Editing a minibinder against Escherichia coli YrdB

The target is the uncharacterized protein YrdB from Escherichia coli.

Target sequence: MNQAIQFPDREEWDENKKCVCFPALVNGMQLTCAISGESLAYRFTGDTPEQWLASFRQHRWDLEEEAENLIQEQSEDDQGWVWLP

Starting binder: SREEWERILERQAAQVRRSVEGMSVEEARALIAARLDQFIRRLRELATPDEREDARAIEERARLIFGALREAVDRRQ

Here is the predicted structure of the unmutated complex.
Amino acid sequence: MNQAIQFPDREEWDENKKCVCFPALVNGMQLTCAISGESLAYRFTGDTPEQWLASFRQHRWDLEEEAENLIQEQSEDDQGWVWLP
Amino acid sequence: SREEWERILERQAAQVRRSVEGMSVEEARALIAARLDQFIRRLRELATPDEREDARAIEERARLIFGALREAVDRRQ
């Protein structure tokens, strides 16, 4: 169980992967967490990256909790990214 | 909503309480201060003008809860 997980107040849209990315600091090492624009649209509506970023900011605590659970489950992909569904 | 913010505060405090169990006093104090500051900044960003009174109540509750965590850490010395 990782007890030193922190989420800085940083987020950005990744145009190539079509997702909002945000860092997690896990025992001082950085992981990238991500949620696709499609998933954000499904959960919270929105049609543009700007709107998806706003949705992320509005719901960041819940999304960070999901990311934390996935990190605890060691659910990183082969590039070390943690993808929220 | 105020109910959602109360739920979030409770979960954030529980996470910090677990995290400080494995930390030195200095590290625990820093984590508690940083997490309280972040919680308040995020709450102020989300609260609309109509939600200001509710947000202030949640801020006050957060300061009490994190203050108690700080005091518990201080007593470990």

All structures here are computer models, and every effect on binding is predicted from them rather than measured.

Candidate 1. Q15T/Q38R replaces two binder glutamines: Q15 in helix 1 hydrogen-bonds to target E68, and Q38 in helix 2 to target D9 and the F7 backbone. The variant, modelled in complex with the target, is seemingly a far weaker binder than the starting design, which remains the parent sequence. No reliable binding arrangement emerges. Lost hydrogen bonds may be responsible, but the two edits cannot be separated.

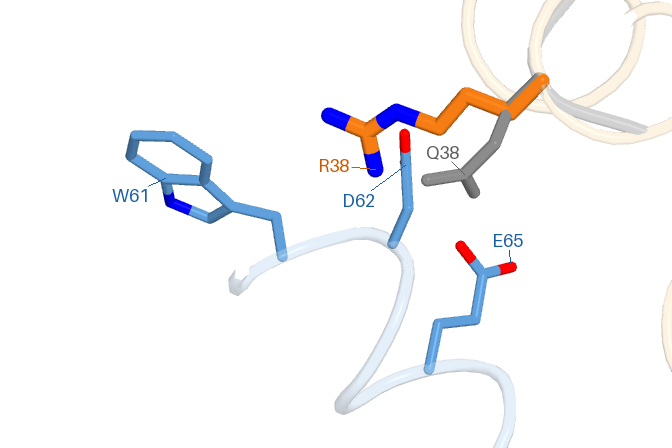
Q38R with target W61, D62 and E65, the old binder laid onto the new pose (old side chain gray, new orange, target residues blue). Throughout, dashed lines are the polar contacts of just the one model drawn; the description keeps to bonds found in a majority of the models.

Candidate 2. R11Y changes a helix 1 arginine that lies against target E65 and forms a salt bridge with it. The edit is predicted to make the design bind far worse, and is dropped. The binder's placement becomes uncertain. Tyrosine has no positive charge to offer the glutamate, which probably matters here.

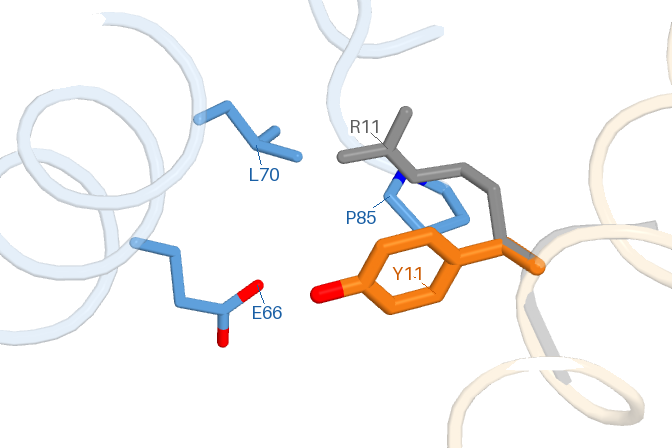
R11Y with target E66, L70 and P85, the old binder superimposed on the new pose.

Candidate 3. R35V/Q38I puts branched hydrophobic residues in helix 2, where R35 hydrogen-bonds to the target's I5 backbone, and Q38 to its F7 backbone and D9. Carrying both, the binder is impaired in predicted binding relative to the parent sequence, which stays. V35 only grazes target Q6, I38 rests on target D9, and binder R42 loses its bond to the F7 backbone. New salt bridges from binder R7 and R11 to target E65 and E68, respectively, apparently cannot make up for the missing hydrogen bonds.

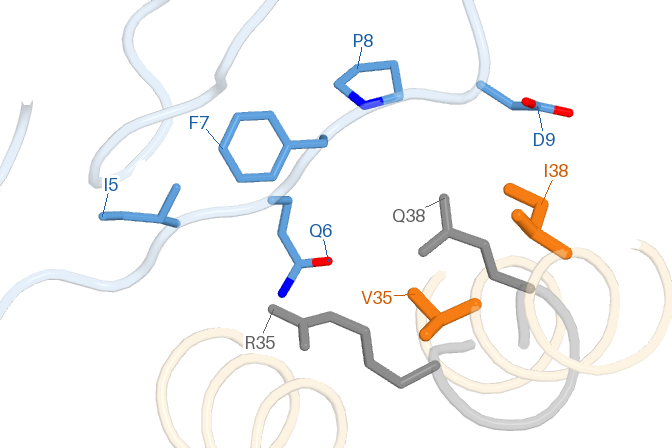
R35V/Q38I with target I5, Q6, F7, P8 and D9.

Candidate 4. Q15R replaces the helix 1 glutamine that hydrogen-bonds to target E68. Modelled with the target, this variant appears a far stronger binder and becomes the parent sequence. R15 lies along target E65 and E68, forming salt bridges with both. Binder R7 also pairs with target D62, and binder Q12 settles against target W61. A long, positive side chain likely suits this acidic helix because it can reach two glutamates at once.

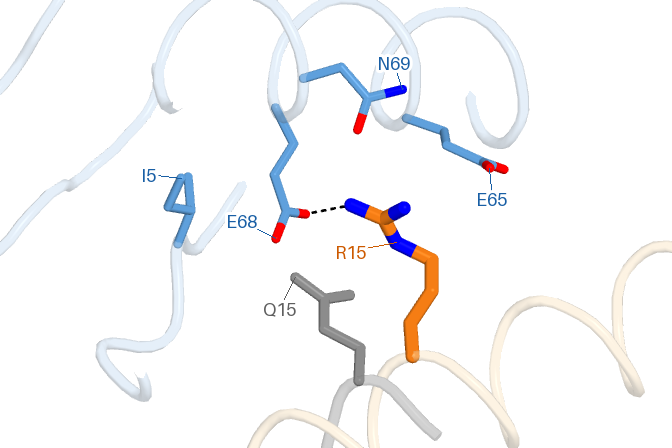
Q15R with target I5, E65, E68 and N69.

Candidate 5. A34Y/D50G alters positions in binder helices 2 and 3, neither in steady contact with the target. The pair is predicted to make little difference to binding and is not kept. Y34 meets target Q6, while G50 stays uninvolved. Binder R15, G22 and M23 gain contacts with target N69, N2 and A4, respectively, but binder R35 and Q38 lose hydrogen bonds to the target's I5 backbone and D9. Gains and losses may cancel.

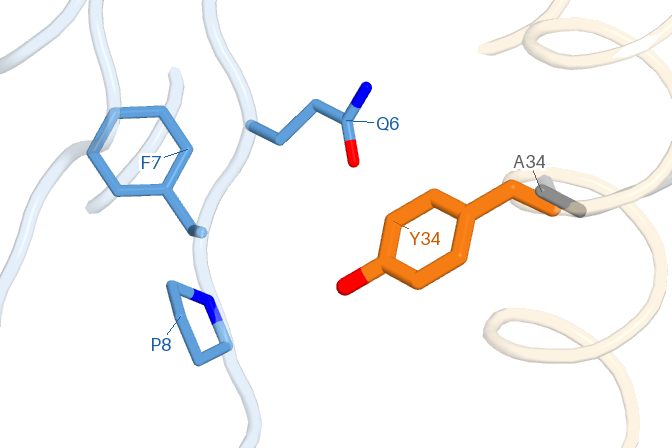
A34Y with target Q6, F7 and P8.

Candidate 6. E21A/D50G trims E21 in helix 1, which just brushes target N2, and D50, which has no steady target partner. With these edits, the binder is essentially unchanged in computed binding, and the parent sequence stands. Neither new residue engages the target, suggesting that both positions are peripheral.

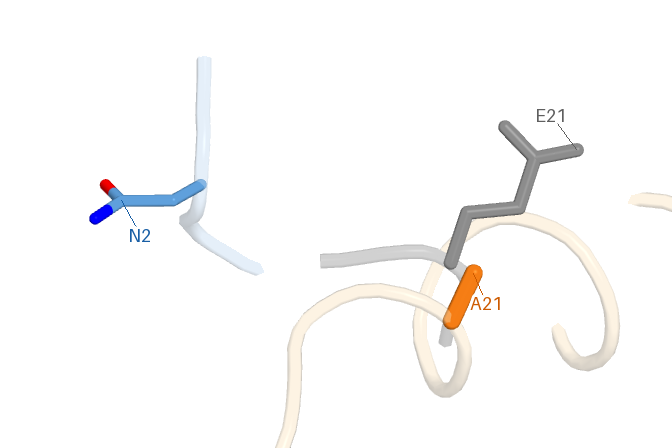
E21A with target N2.

Candidate 7. I8L/R42K edits binder helices 1 and 2. I8 rests on target W61. R42 lies against target R60 and W61, despite R60's like charge, forms salt bridges with target D9 and E64, and hydrogen-bonds to the F7 backbone. The modelled variant is seemingly a much weaker binder and is discarded. Its position on the target is unresolved. Lysine may fail to reproduce arginine's spread of hydrogen bonds, or leucine may fit W61 poorly; neither edit is isolated.

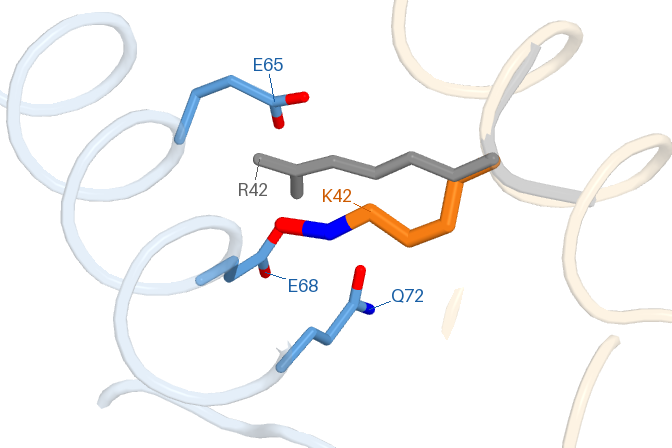
R42K with target E65, E68 and Q72, the old binder overlaid on the new pose.

Candidate 8. L31F/E59A changes residues in helices 2 and 3 that have no steady target contact in the parent sequence. The edits are predicted to make the design bind slightly better, and both are carried forward. F31 sits against target Q6, A59 makes no lasting contact, and binder R35 loses its bond to the target's I5 backbone. The ring's added packing is a plausible cause, though E59A may contribute.

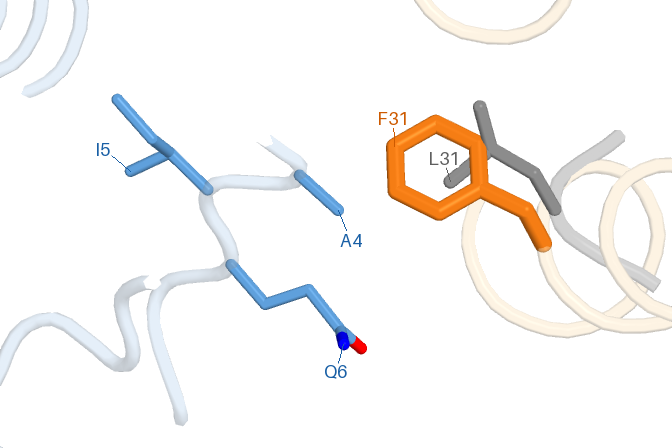
L31F with target A4, I5 and Q6.

Candidate 9. W5Y/R35L replaces W5 in helix 1 and R35 in helix 2, which now only skim target W61 and I5, respectively. Carrying the pair, the binder is about level with the parent sequence in predicted binding, so neither is kept. Y5 has no steady contact, and L35 grazes target Q6. Binder R15 trades its hold on target E65 for a hydrogen bond to the I5 backbone. Both replaced side chains seem dispensable in this background.

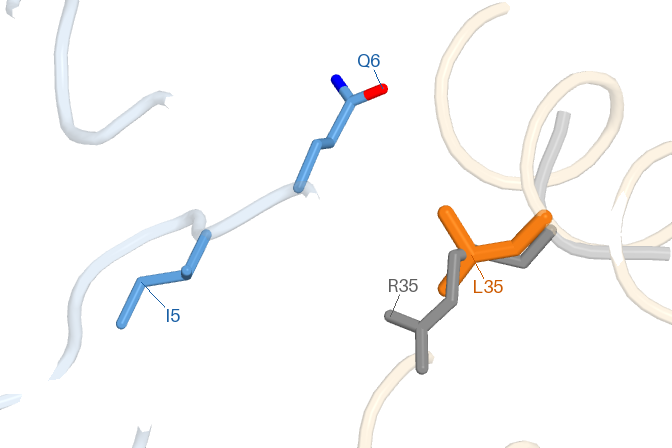
R35L with target I5 and Q6.

Candidate 10. Q12F replaces the helix 1 glutamine lying against target W61. In the modelled complex, the variant seems no different as a binder and is set aside. F12 also rests on W61, so either side chain can apparently supply this packing. The binder adds contacts with target M1 and A4, while its R15 loses the salt bridge to target E65.

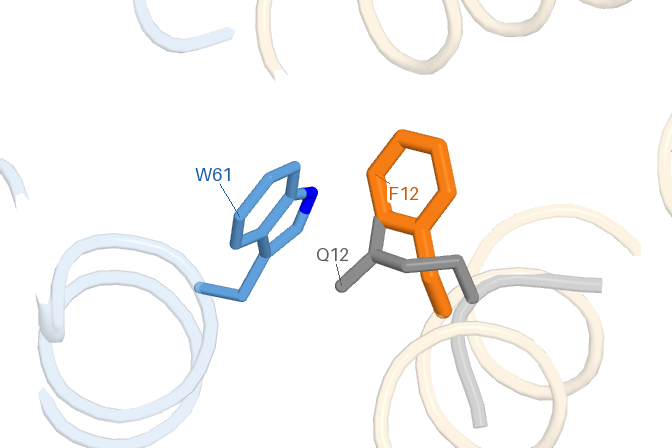
Q12F with target W61.

Candidate 11. M23V shortens a binder loop residue in faint contact with target A4. The edit is expected to leave binding about the same, and the parent sequence is retained. V23 has no steady partner, although binder S19 and Q38 gain packing against target A4 and D9, respectively. Losing so marginal a contact probably costs little.

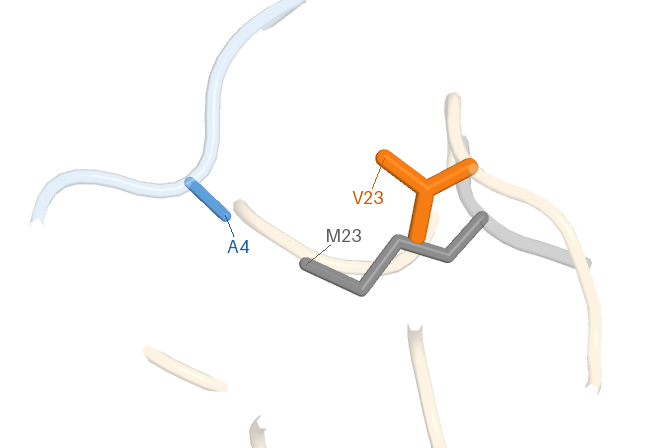
M23V with target A4.

Candidate 12. A34Y, now alone, enlarges a helix 2 alanine with no steady target contact. Carrying it, the binder is practically unchanged in predicted binding, and the edit is not adopted. Y34 again covers target Q6 and binder M23 meets target A4, while binder Q38 again loses its hydrogen bond to target D9. The ring seems to exchange one interaction for another.

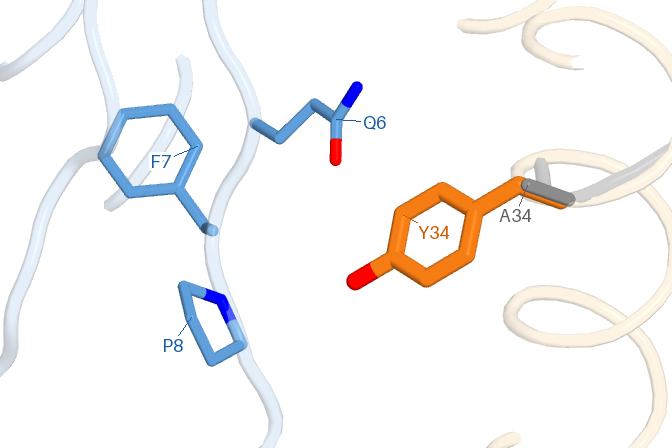
A34Y with target Q6, F7 and P8.

Candidate 13. R15Q/A34F changes the unengaged A34 together with R15, which lies along target E65 and E68, forms salt bridges with both, and hydrogen-bonds to target N69. Modelled with the target, the variant looks a weaker binder and is dropped. Q15 scarcely reaches the glutamates, while F34 rests on target Q6. Given candidate 4, losing the arginine is the likelier cause, although A34F is not tested alone.

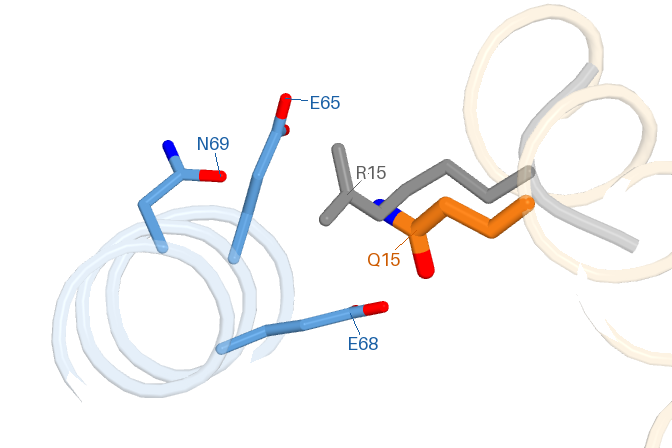
R15Q with target E65, E68 and N69.

Candidate 14. Q12N removes one methylene from the helix 1 side chain resting on target W61. The edit is predicted to make the design bind far worse, so the parent sequence stays. The model yields no dependable pose, leaving no contacts to explain the drop. Since both glutamine and phenylalanine are tolerated, reaching W61 may matter more than having an amide.

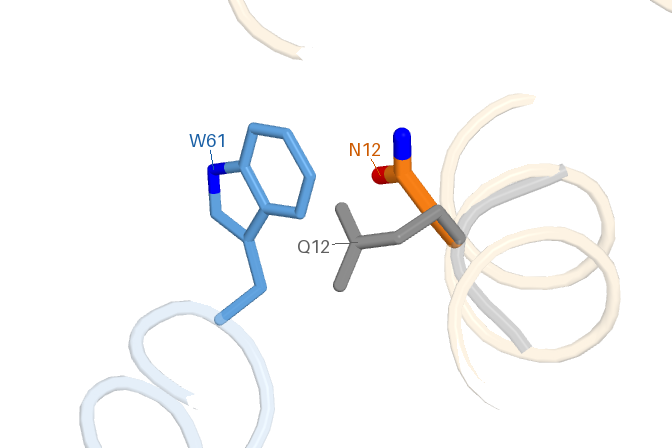
Q12N with target W61, the old binder superimposed on the new pose.

Candidate 15. M23L replaces the loop methionine that lightly touches target A4. Carrying it, the binder is improved in predicted binding over the parent sequence, and the edit is kept. Binder L23 and S19 both settle against A4. Leucine may combine the reach that valine lacks with less flexibility than methionine.

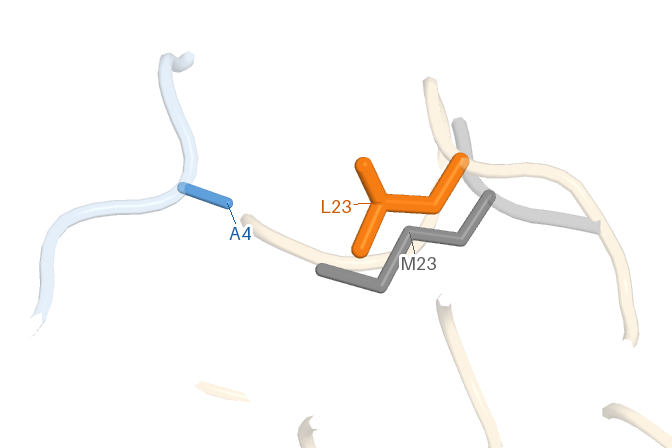
M23L with target A4.

Candidate 16. E21L/R42N changes E21, which brushes target N2, and R42, the helix 2 residue contacting target F7, D9, R60, W61 and E64. The modelled variant is seemingly a far weaker binder and is discarded. L21 has no steady contact, and N42 retains only the packing against W61. Binder R11 takes over target D62 from binder R7, and binder Q12 leaves W61. Since position 21 tolerates alanine, the loss of R42's polar network is the more probable cause.

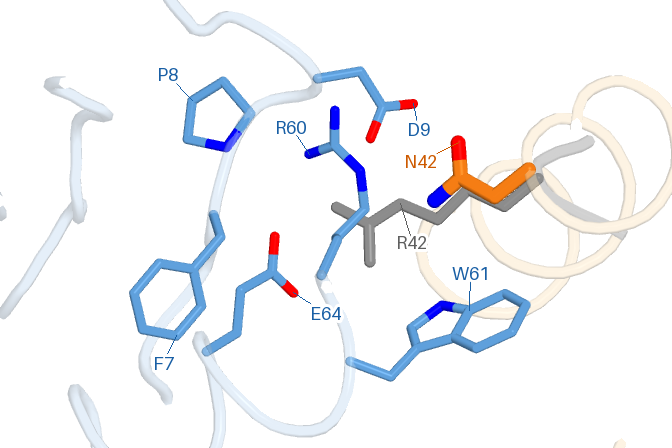
R42N with target F7, P8, D9, R60, W61 and E64.

The best design overall carries Q15R/M23L/L31F/E59A. Its interface is modelled with confidence, and it is predicted to bind far better than the starting binder.

Final binder: SREEWERILERQAARVRRSVEGLSVEEARAFIAARLDQFIRRLRELATPDEREDARAIAERARLIFGALREAVDRRQ

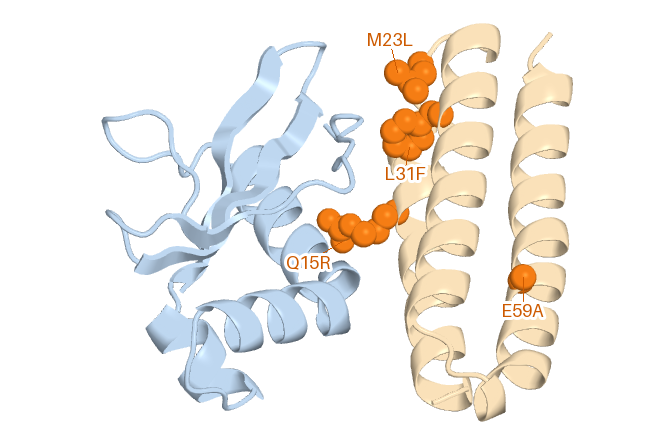
The whole final complex, with the target pale blue, the binder pale orange and side chains that differ from the start as orange spheres.

The predictions favor a binder that meets this target's acidic residues with arginines. On helix 1, R15 spans target E65 and E68 and gives the largest predicted gain, while R11 and R7 pair with target E65 and D62. On helix 2, R42 links target D9, E64 and the F7 backbone, supported by a salt bridge from R41 and hydrogen bonds from Q38.

They also favor close packing around target W61, supplied by binder I8, Q12, F39 and L46, with either glutamine or phenylalanine serving at position 12. Near target A4 and Q6, leucine is preferred at binder position 23, and phenylalanine at 31 may help slightly, though it is tested only alongside E59A. Tyrosine at 34 adds contact without predicted benefit.

The models argue against removing the positive charge at binder position 11 or 15, and against shortening Q12 to asparagine. Replacing Q38 or R42, even R42 with lysine, also appears unfavorable, though that evidence comes only from paired edits.